# Side chain by side chain: a minibinder for a rice actin-depolymerizing factor

The target was putative actin-depolymerizing factor 8 from Oryza sativa subsp. japonica: MEILGFTVMGGGSPAWIEVPEKSKSAFWELMRRKVHRYVIFKIDDRREEIVVEKTGAPWESYDDFTASLPADAVYDLDFVSDDNCRKSKIFFISWSPSLSCIRAKTIYAVWRNQFRHELDGVHFEIQATDPDDMDLEVLRGRANRT

The starting design was a 65-residue minibinder: SMKERKLARLKAQYLAKQARYHDLFDAILAAHGGKLSQEDEDAEDDRPNQIVDQYFANKSKVEAQ

Computed backbone of the complex, before any changes:
Amino acid sequence: MEILGFTVMGGGSPAWIEVPEKSKSAFWELMRRKVHRYVIFKIDDRREEIVVEKTGAPWESYDDFTASLPADAVYDLDFVSDDNCRKSKIFFISWSPSLSCIRAKTIYAVWRNQFRHELDGVHFEIQATDPDDMDLEVLRGRANRT
Amino acid sequence: SMKERKLARLKAQYLAKQARYHDLFDAILAAHGGKLSQEDEDAEDDRPNQIVDQYFANKSKVEAQ
Repeated sequence: MEILGFTVMGGGSPAWIEVPEKSKSAFWELMRRKVHRYVIFKIDDRREEIVVEKTGAPWESYDDFTASLPADAVYDLDFVSDDNCRKSKIFFISWSPSLSCIRAKTIYAVWRNQFRHELDGVHFEIQATDPDDMDLEVLRGRANRT
Repeated sequence: SMKERKLARLKAQYLAKQARYHDLFDAILAAHGGKLSQEDEDAEDDRPNQIVDQYFANKSKVEAQ
């Protein structure tokens, strides 16, 4: 299967992707319970659901997180502000696949928009196309400017 | 339940709108030899995303009833 080629779109209902409760629960556990540093998501082989591929423990480094990219993900940036206060800012990362077909690009955009609607509580979003988009100082700059 | 039926109807309407847009877009793309400029490609993302946003707006109204 070429990555989401046109033939993959010929079956089922390509304008709809399911976000199962397990995937929403992994996000809530990261956001509310702080038991994950990050969650990596993927679209399953059947192109029916957005599922959890991997979770990262709170002690994992930023480099451990970026080694799992490119992928769609949520990341909990835990830092000490200029006020010397501990803060948490939750980032949603969407990683654009390199697709030559406009229809495939549109369908991915639709799926990501559906997914984003399910993640209530995200503070910032990054659309990444290059590893430099995920430099930690980029995230820190966003989180400090409020 | 009544809310479940309303939500199912909203999903069916969403899928119909997306299918109609995709059929229209396929016809436009065929009329242009299967290629569009990057500017035209970027513009074509707006309509499908508006359909998603409207679906979730309508869903929220049903859930608030």

The site had two parts. A helical stretch of the target, from I102 to E118, mixed nonpolar side chains with polar and charged ones. Beside it lay the target's S13–W16 loop and the strand residue E18. The binder faced this surface with two helices.

All structures and outcomes here were computed, and none was tested by experiment. Each candidate carried one or two swaps in the binder and was compared with the reference, the best design up to that point, initially the starting sequence.

## 1. F25V and V52L

F25, on the binder's first helix, rested against target I102, while V52, on the second, met target V110, N113 and Q114. Predicted binding was sharply reduced, and no reliable binding arrangement emerged. Valine may have been too short to replace the aromatic ring, but the paired swaps left the cause open.

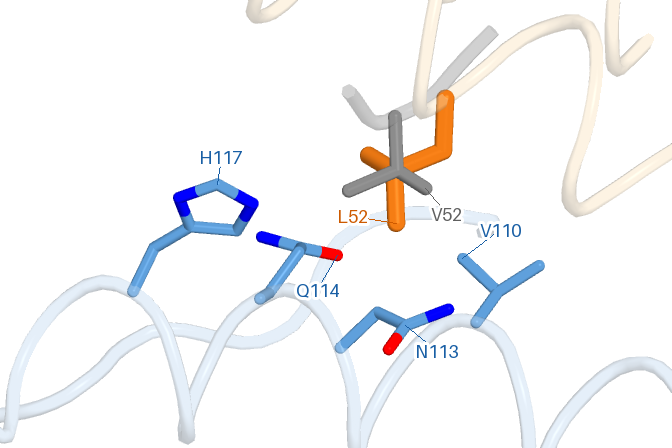
V52L near target V110, N113, Q114 and H117, with the old side chain in gray, the new one in orange and target residues in blue. These views use one predicted model apiece and draw its polar contacts as dashes; the text goes by what most predictions agree on, which may be fewer bonds.

## 2. E41L

On the binder's second helix, E41 touched target I102 and formed a salt bridge with target K105. The candidate was a poorer predicted binder. Leucine still reached I102 but could not pair with the lysine, and binder F25 lost its own contact with I102. New packing near the target's N-terminus apparently did not compensate.

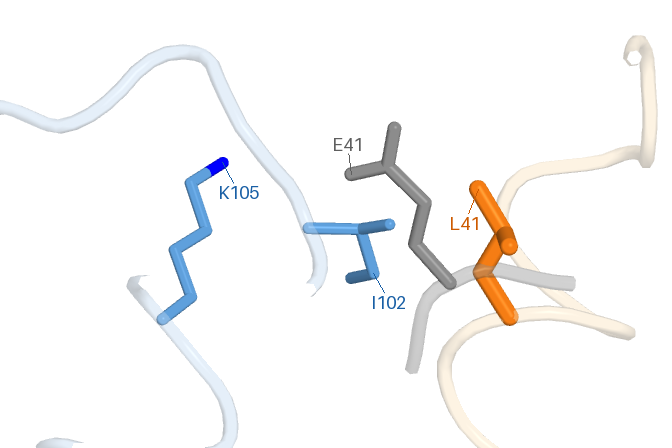
E41L beside target I102 and K105.

## 3. Y14L and E44Y

Y14, on the binder's first helix, lay against target W16 and hydrogen-bonded to the backbone of target A15; E44, on the second, had no steady partner. The modelled interface deteriorated slightly. Leucine kept the tryptophan contact but had no hydroxyl for the bond, and Y44 only grazed target T106. That missing bond may have contributed, as may losses elsewhere, including the salt bridge to target K105.

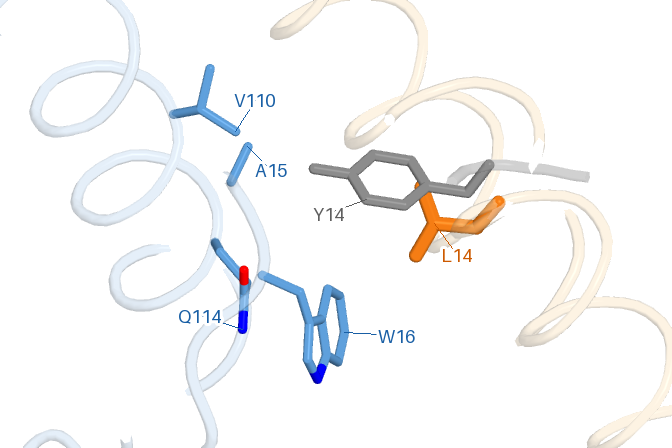
Y14L with target A15, W16, V110 and Q114.

## 4. N49L and V52N

Binder N49 hydrogen-bonded to target N113, one helical turn from where V52 covered target V110. The calculation strongly disfavored this pair and could not place the binder with confidence. The swaps plausibly mismatched both spots, removing a polar partner at one and introducing an amide against nonpolar surface at the other.

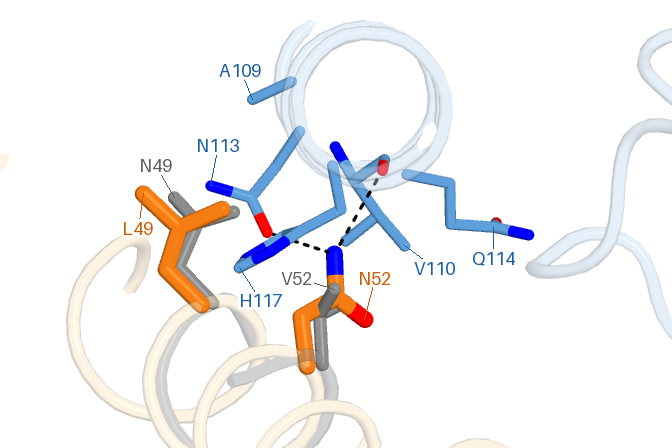
N49L and V52N among target A109, V110, N113, Q114 and H117.

## 5. E41K and V52L

In the reference, binder E41 paired with target K105, and V52 sat against target V110, N113 and Q114. This was a much poorer predicted binder, with no dependable pose. Two facing lysines could have repelled each other, although the charge reversal was not tested alone.

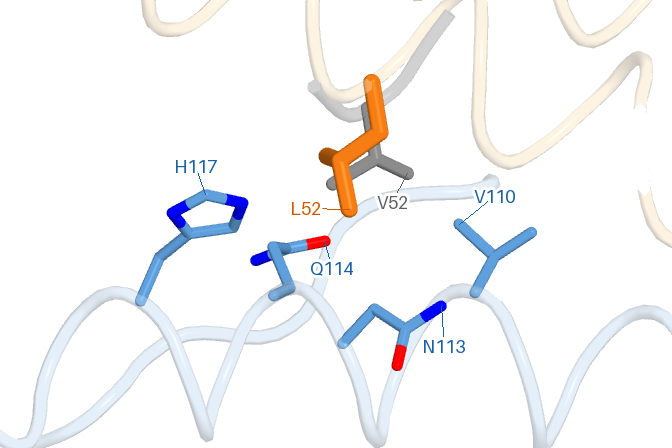
V52L facing target V110, N113, Q114 and H117.

## 6. F25V and F56L

These binder phenylalanines covered opposite ends of the helical site, F25 at target I102 and F56 at target Q114 and H117. Predicted binding fell steeply, leaving the new contacts uncertain. Smaller side chains probably covered less surface, though the loss could not be divided between them.

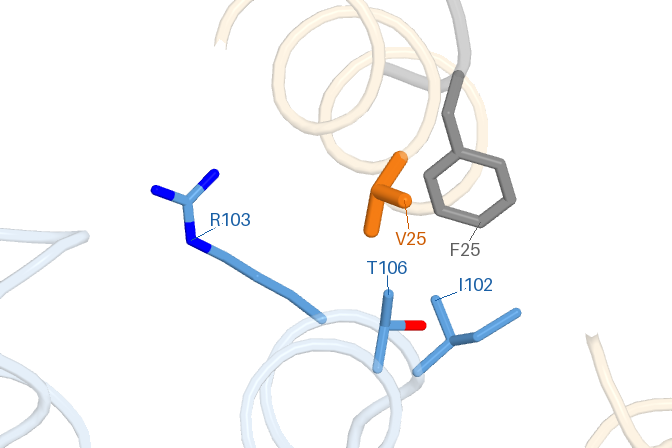
F25V near target I102, R103 and T106.

## 7. H22V and K59H

H22, on the binder's first helix, brushed target A15, R103, T106 and I107; K59, on the second, just reached target E118. Together the swaps were expected to hurt badly. No trustworthy pose resulted, and such faint original contacts did not explain so large an effect.

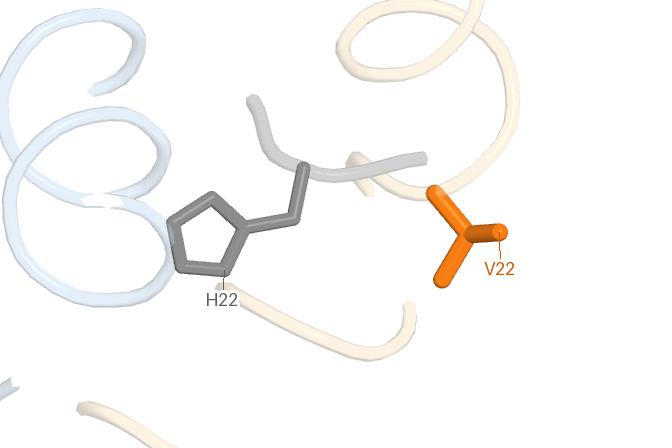
H22V, with the old binder overlaid on the new pose and no target residue near enough to draw.

## 8. L15Y and Q38W

Binder L15, on the first helix, lightly touched target S13 and W16, and Q38, on the second, skimmed target K105. Predicted binding was essentially unchanged, so the reference stayed. The binder took a different pose, with Y15 against target M1 and W38 against target R103. The larger rings seemed to suit another arrangement without offering an advantage.

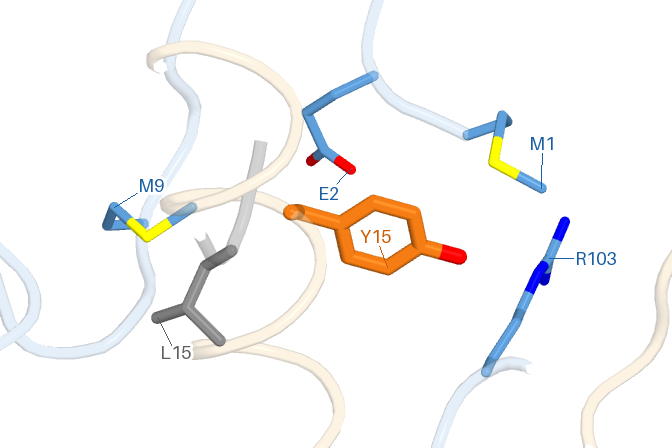
L15Y with target M1, E2, M9 and R103, the old binder overlaid on the new pose.

## 9. H22L and D26S

Binder H22 made only glancing contacts, whereas D26, a turn along, formed a salt bridge with target R103. The calculation had no real preference, and neither swap was kept. L22 met target L4, S26 hydrogen-bonded to target R103, and binder E41 lost its salt bridge. Serine may have partly substituted for aspartate, or opposing effects may have cancelled.

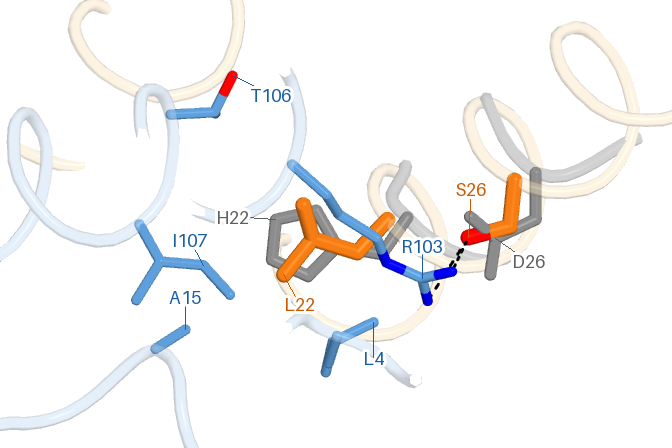
H22L and D26S with target L4, A15, R103, T106 and I107.

## 10. K11W and V52A

K11, on the binder's first helix, leaned on target W16 and paired with target E18; V52 lay against target V110 and its neighbors. The modelled interface deteriorated severely, and the binder's placement became uncertain. Losing the charge pair, shrinking a packing residue, or both could have been responsible.

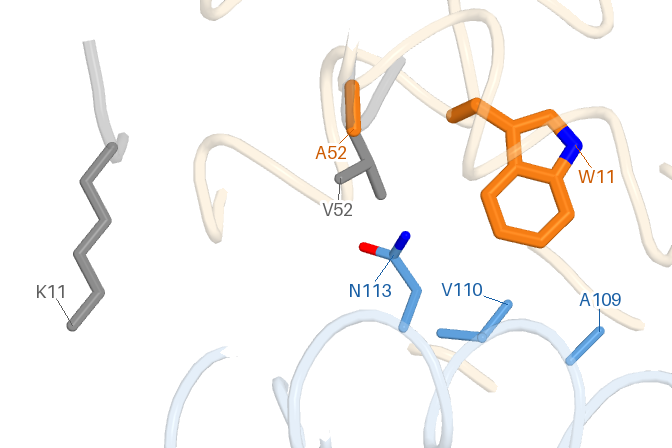
K11W and V52A with target A109, V110 and N113, the old binder overlaid on the new pose.

## 11. L29W and F56G

Binder L29, on the first helix, scarcely reached target I102, while F56 covered target Q114 and H117. The result was a far poorer predicted binder without a reliable pose. Glycine removes the side chain and tends to weaken helices, making it a likely culprit, though the bulky tryptophan could also have interfered.

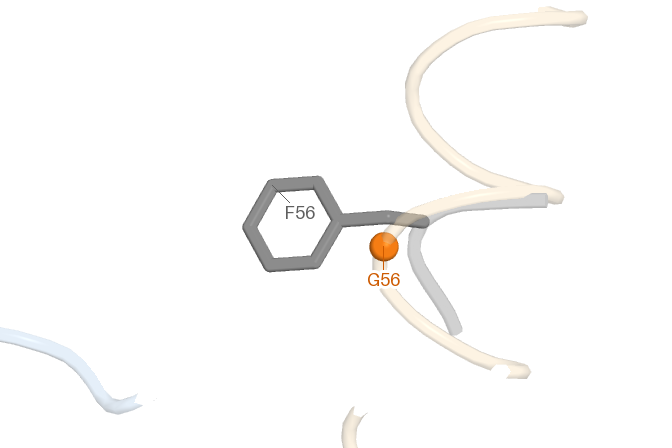
F56G, with the old binder overlaid on the new pose and no target residue within drawing range.

## 12. E41L and D53L

Both acids on the binder's second helix had polar partners: E41 paired with target K105, and D53 hydrogen-bonded to target N113 and H117. Predicted binding was greatly reduced, with no clear arrangement to inspect. The drop exceeded that for E41L alone, suggesting that the aspartate's hydrogen bonds mattered.

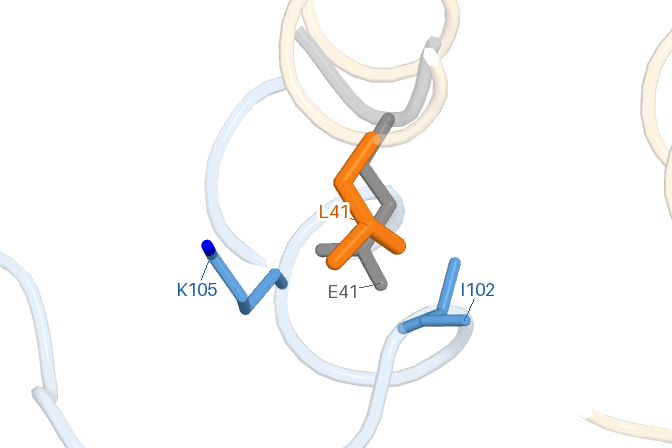
E41L next to target I102 and K105.

## 13. F56L

This swap changed only the binder ring lying on target Q114 and H117. It was heavily disfavored by the calculation, which gave no convincing pose. Since leucine is also hydrophobic, the position seemed to need the size or flat face of phenylalanine. Losing that ring could also have accounted for candidates 6 and 11.

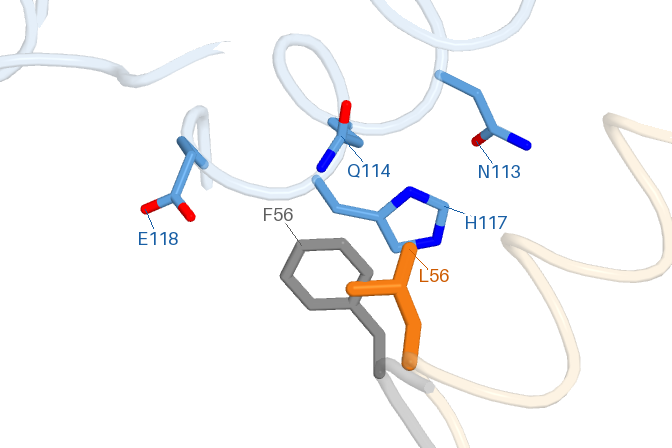
F56L beside target N113, Q114, H117 and E118.

## 14. Y14F and H22L

Binder Y14 bonded to the backbone of target A15 and touched target W16, while H22 was only loosely engaged. Predicted binding was reduced. F14 retained the tryptophan contact and L22 met target P14, but hydrogen bonds to target A15, T106 and N113 disappeared. As in candidate 3, the missing tyrosine hydroxyl was a plausible cause.

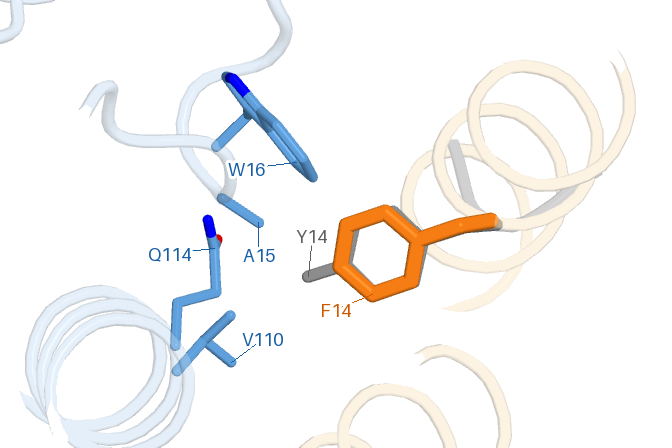
Y14F near target A15, W16, V110 and Q114.

## 15. H22L

Here the only change was to the binder histidine that skirted target A15, R103, T106 and I107. The modelled interface improved slightly, and this became the reference. Leucine settled against target R103, and binder Y14 gained a hydrogen bond to target Q114. Arginine has a nonpolar stem that may have suited leucine. The result also suggested that D26S and Y14F had held back candidates 9 and 14.

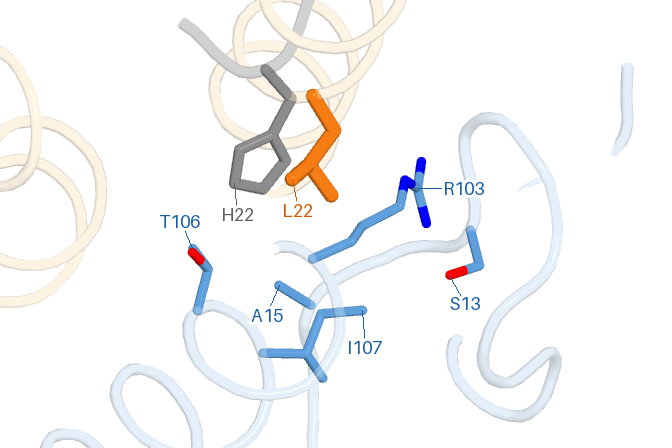
H22L among target S13, A15, R103, T106 and I107.

## 16. P48A and V52L

Within the binder's second helix, P48 contacted target T106 and V52 contacted target V110, N113 and Q114. This was a slightly better predicted binder, and both swaps joined H22L in the reference. A48 made only light contact, L52 kept valine's partners, and packing was gained at target A109 and N113, although some contacts elsewhere, including those just gained with H22L, were lost.

Removing proline may have relaxed the helix. V52L had appeared in candidates 1 and 5 too, a reminder that a disfavored pair says little about either member alone.

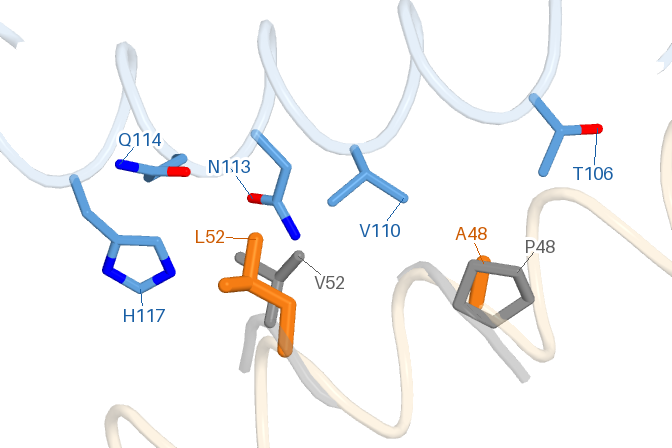
P48A and V52L with target T106, V110, N113, Q114 and H117.

## 17. E41W and N49T

Binder E41 engaged target I102 and K105, while N49 touched target V110 and hydrogen-bonded to target N113. The swaps were expected to hurt a little. Threonine preserved the bond, but tryptophan merely brushed target A109. The pose shifted, with binder Q18 gaining bonds to the target loop's backbone as Y14 lost its own and F25 left target I102 and R103. Those losses and the missing salt bridge probably outweighed the gains.

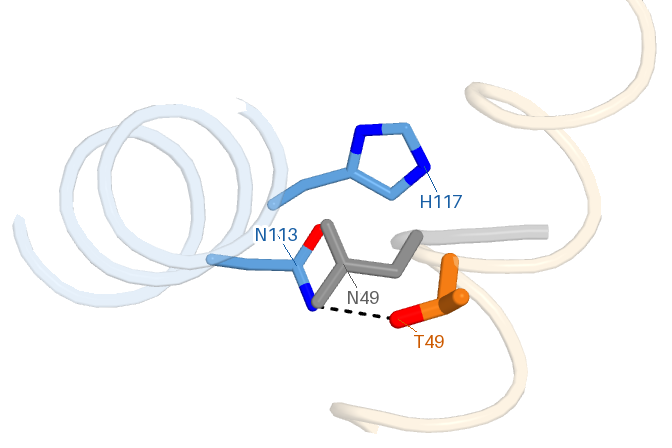
N49T with target N113 and H117, the old binder overlaid on the new pose.

## 18. D26M

Binder D26 lay against target R103 and formed a salt bridge with it. Predicted binding dropped sharply. The binder adopted a different pose, with methionine among target I3, W16, T106 and V110. A long hydrophobic side chain here may have encouraged an arrangement that suited the rest of the binder poorly.

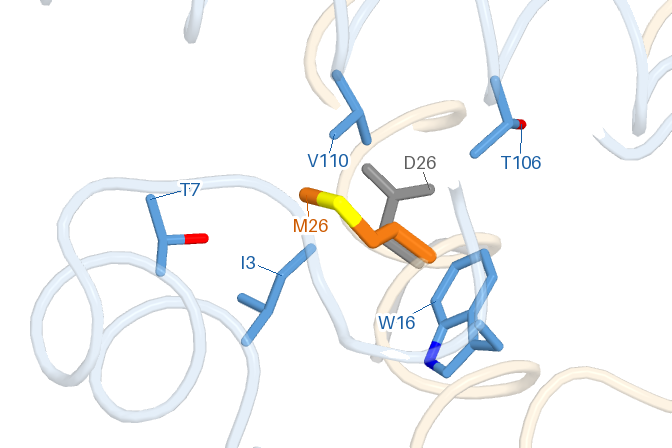
D26M with target I3, T7, W16, T106 and V110, the old binder overlaid on the new pose.

## 19. E44I and D45V

On the binder's second helix, E44 hardly touched target T106, while D45 hydrogen-bonded to it and contacted target A109. Predicted binding was improved, and the candidate became the reference. I44 packed against target I102 and V45 against target T106, which binder L22 and F25 now also reached. The L22 backbone bonded to target R103, while binder D26 lost its salt bridge there.

Together, the swaps seemed to extend a hydrophobic cluster, plausibly helped by the methyl group that threonine carries alongside its hydroxyl.

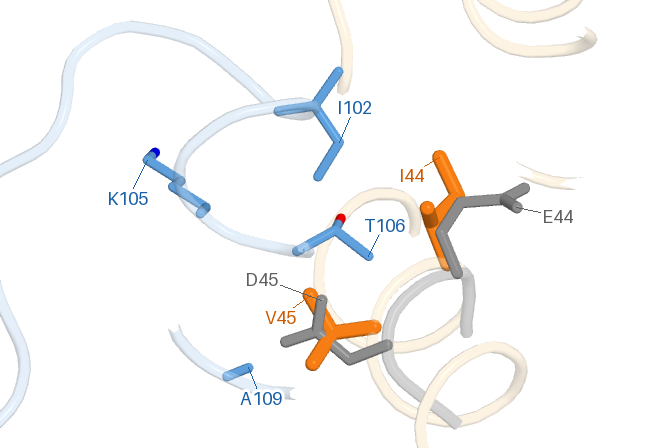
E44I and D45V beside target I102, K105, T106 and A109.

## What the target wants from a binder

Candidate 19 was the best overall and a far better predicted binder than the start, with a confidently modelled interface. It carried H22L, E44I, D45V, P48A and V52L: SMKERKLARLKAQYLAKQARYLDLFDAILAAHGGKLSQEDEDAIVDRANQILDQYFANKSKVEAQ

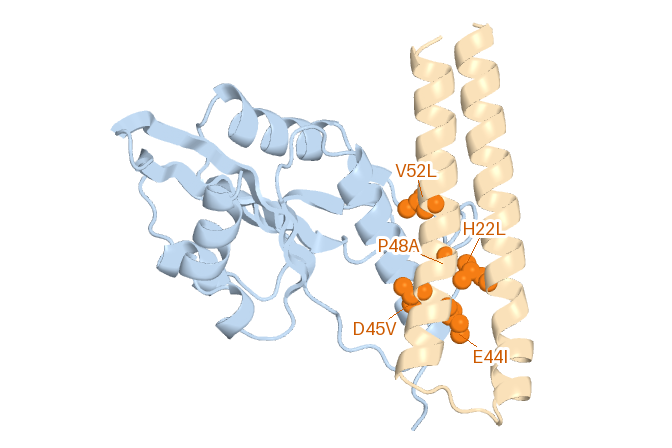
The final complex, with the target in pale blue, the binder in pale orange and side chains that differ from the start as orange spheres.

The predictions favored nonpolar cover over target I102, T106 and I107, supplied by binder L22, F25, I44 and V45. Farther along, they favored an aliphatic side chain at binder position 52 against target V110, and phenylalanine at 56 against target Q114 and H117. The binder's A48 and L52 were supported only as a pair, as were I44 and V45.

Around this packing, the calculations preferred matched polar groups: binder Y14 bonding to the backbone of target A15, E41 facing target K105, N49 meeting target N113, and D53 bridging target N113 and H117. Binder K11, Y14, L15 and Y55 covered target W16.

The clearest things to avoid in the binder, each disfavored by the calculation as a single swap, were leucine at 56, methionine at 26 and, less severely, leucine at 41. Position 26 appeared to prefer a small polar residue even though its salt bridge was dispensable. Added hydrophobicity was expected to help only in particular places, chiefly where it extended the packing around target I102 and T106.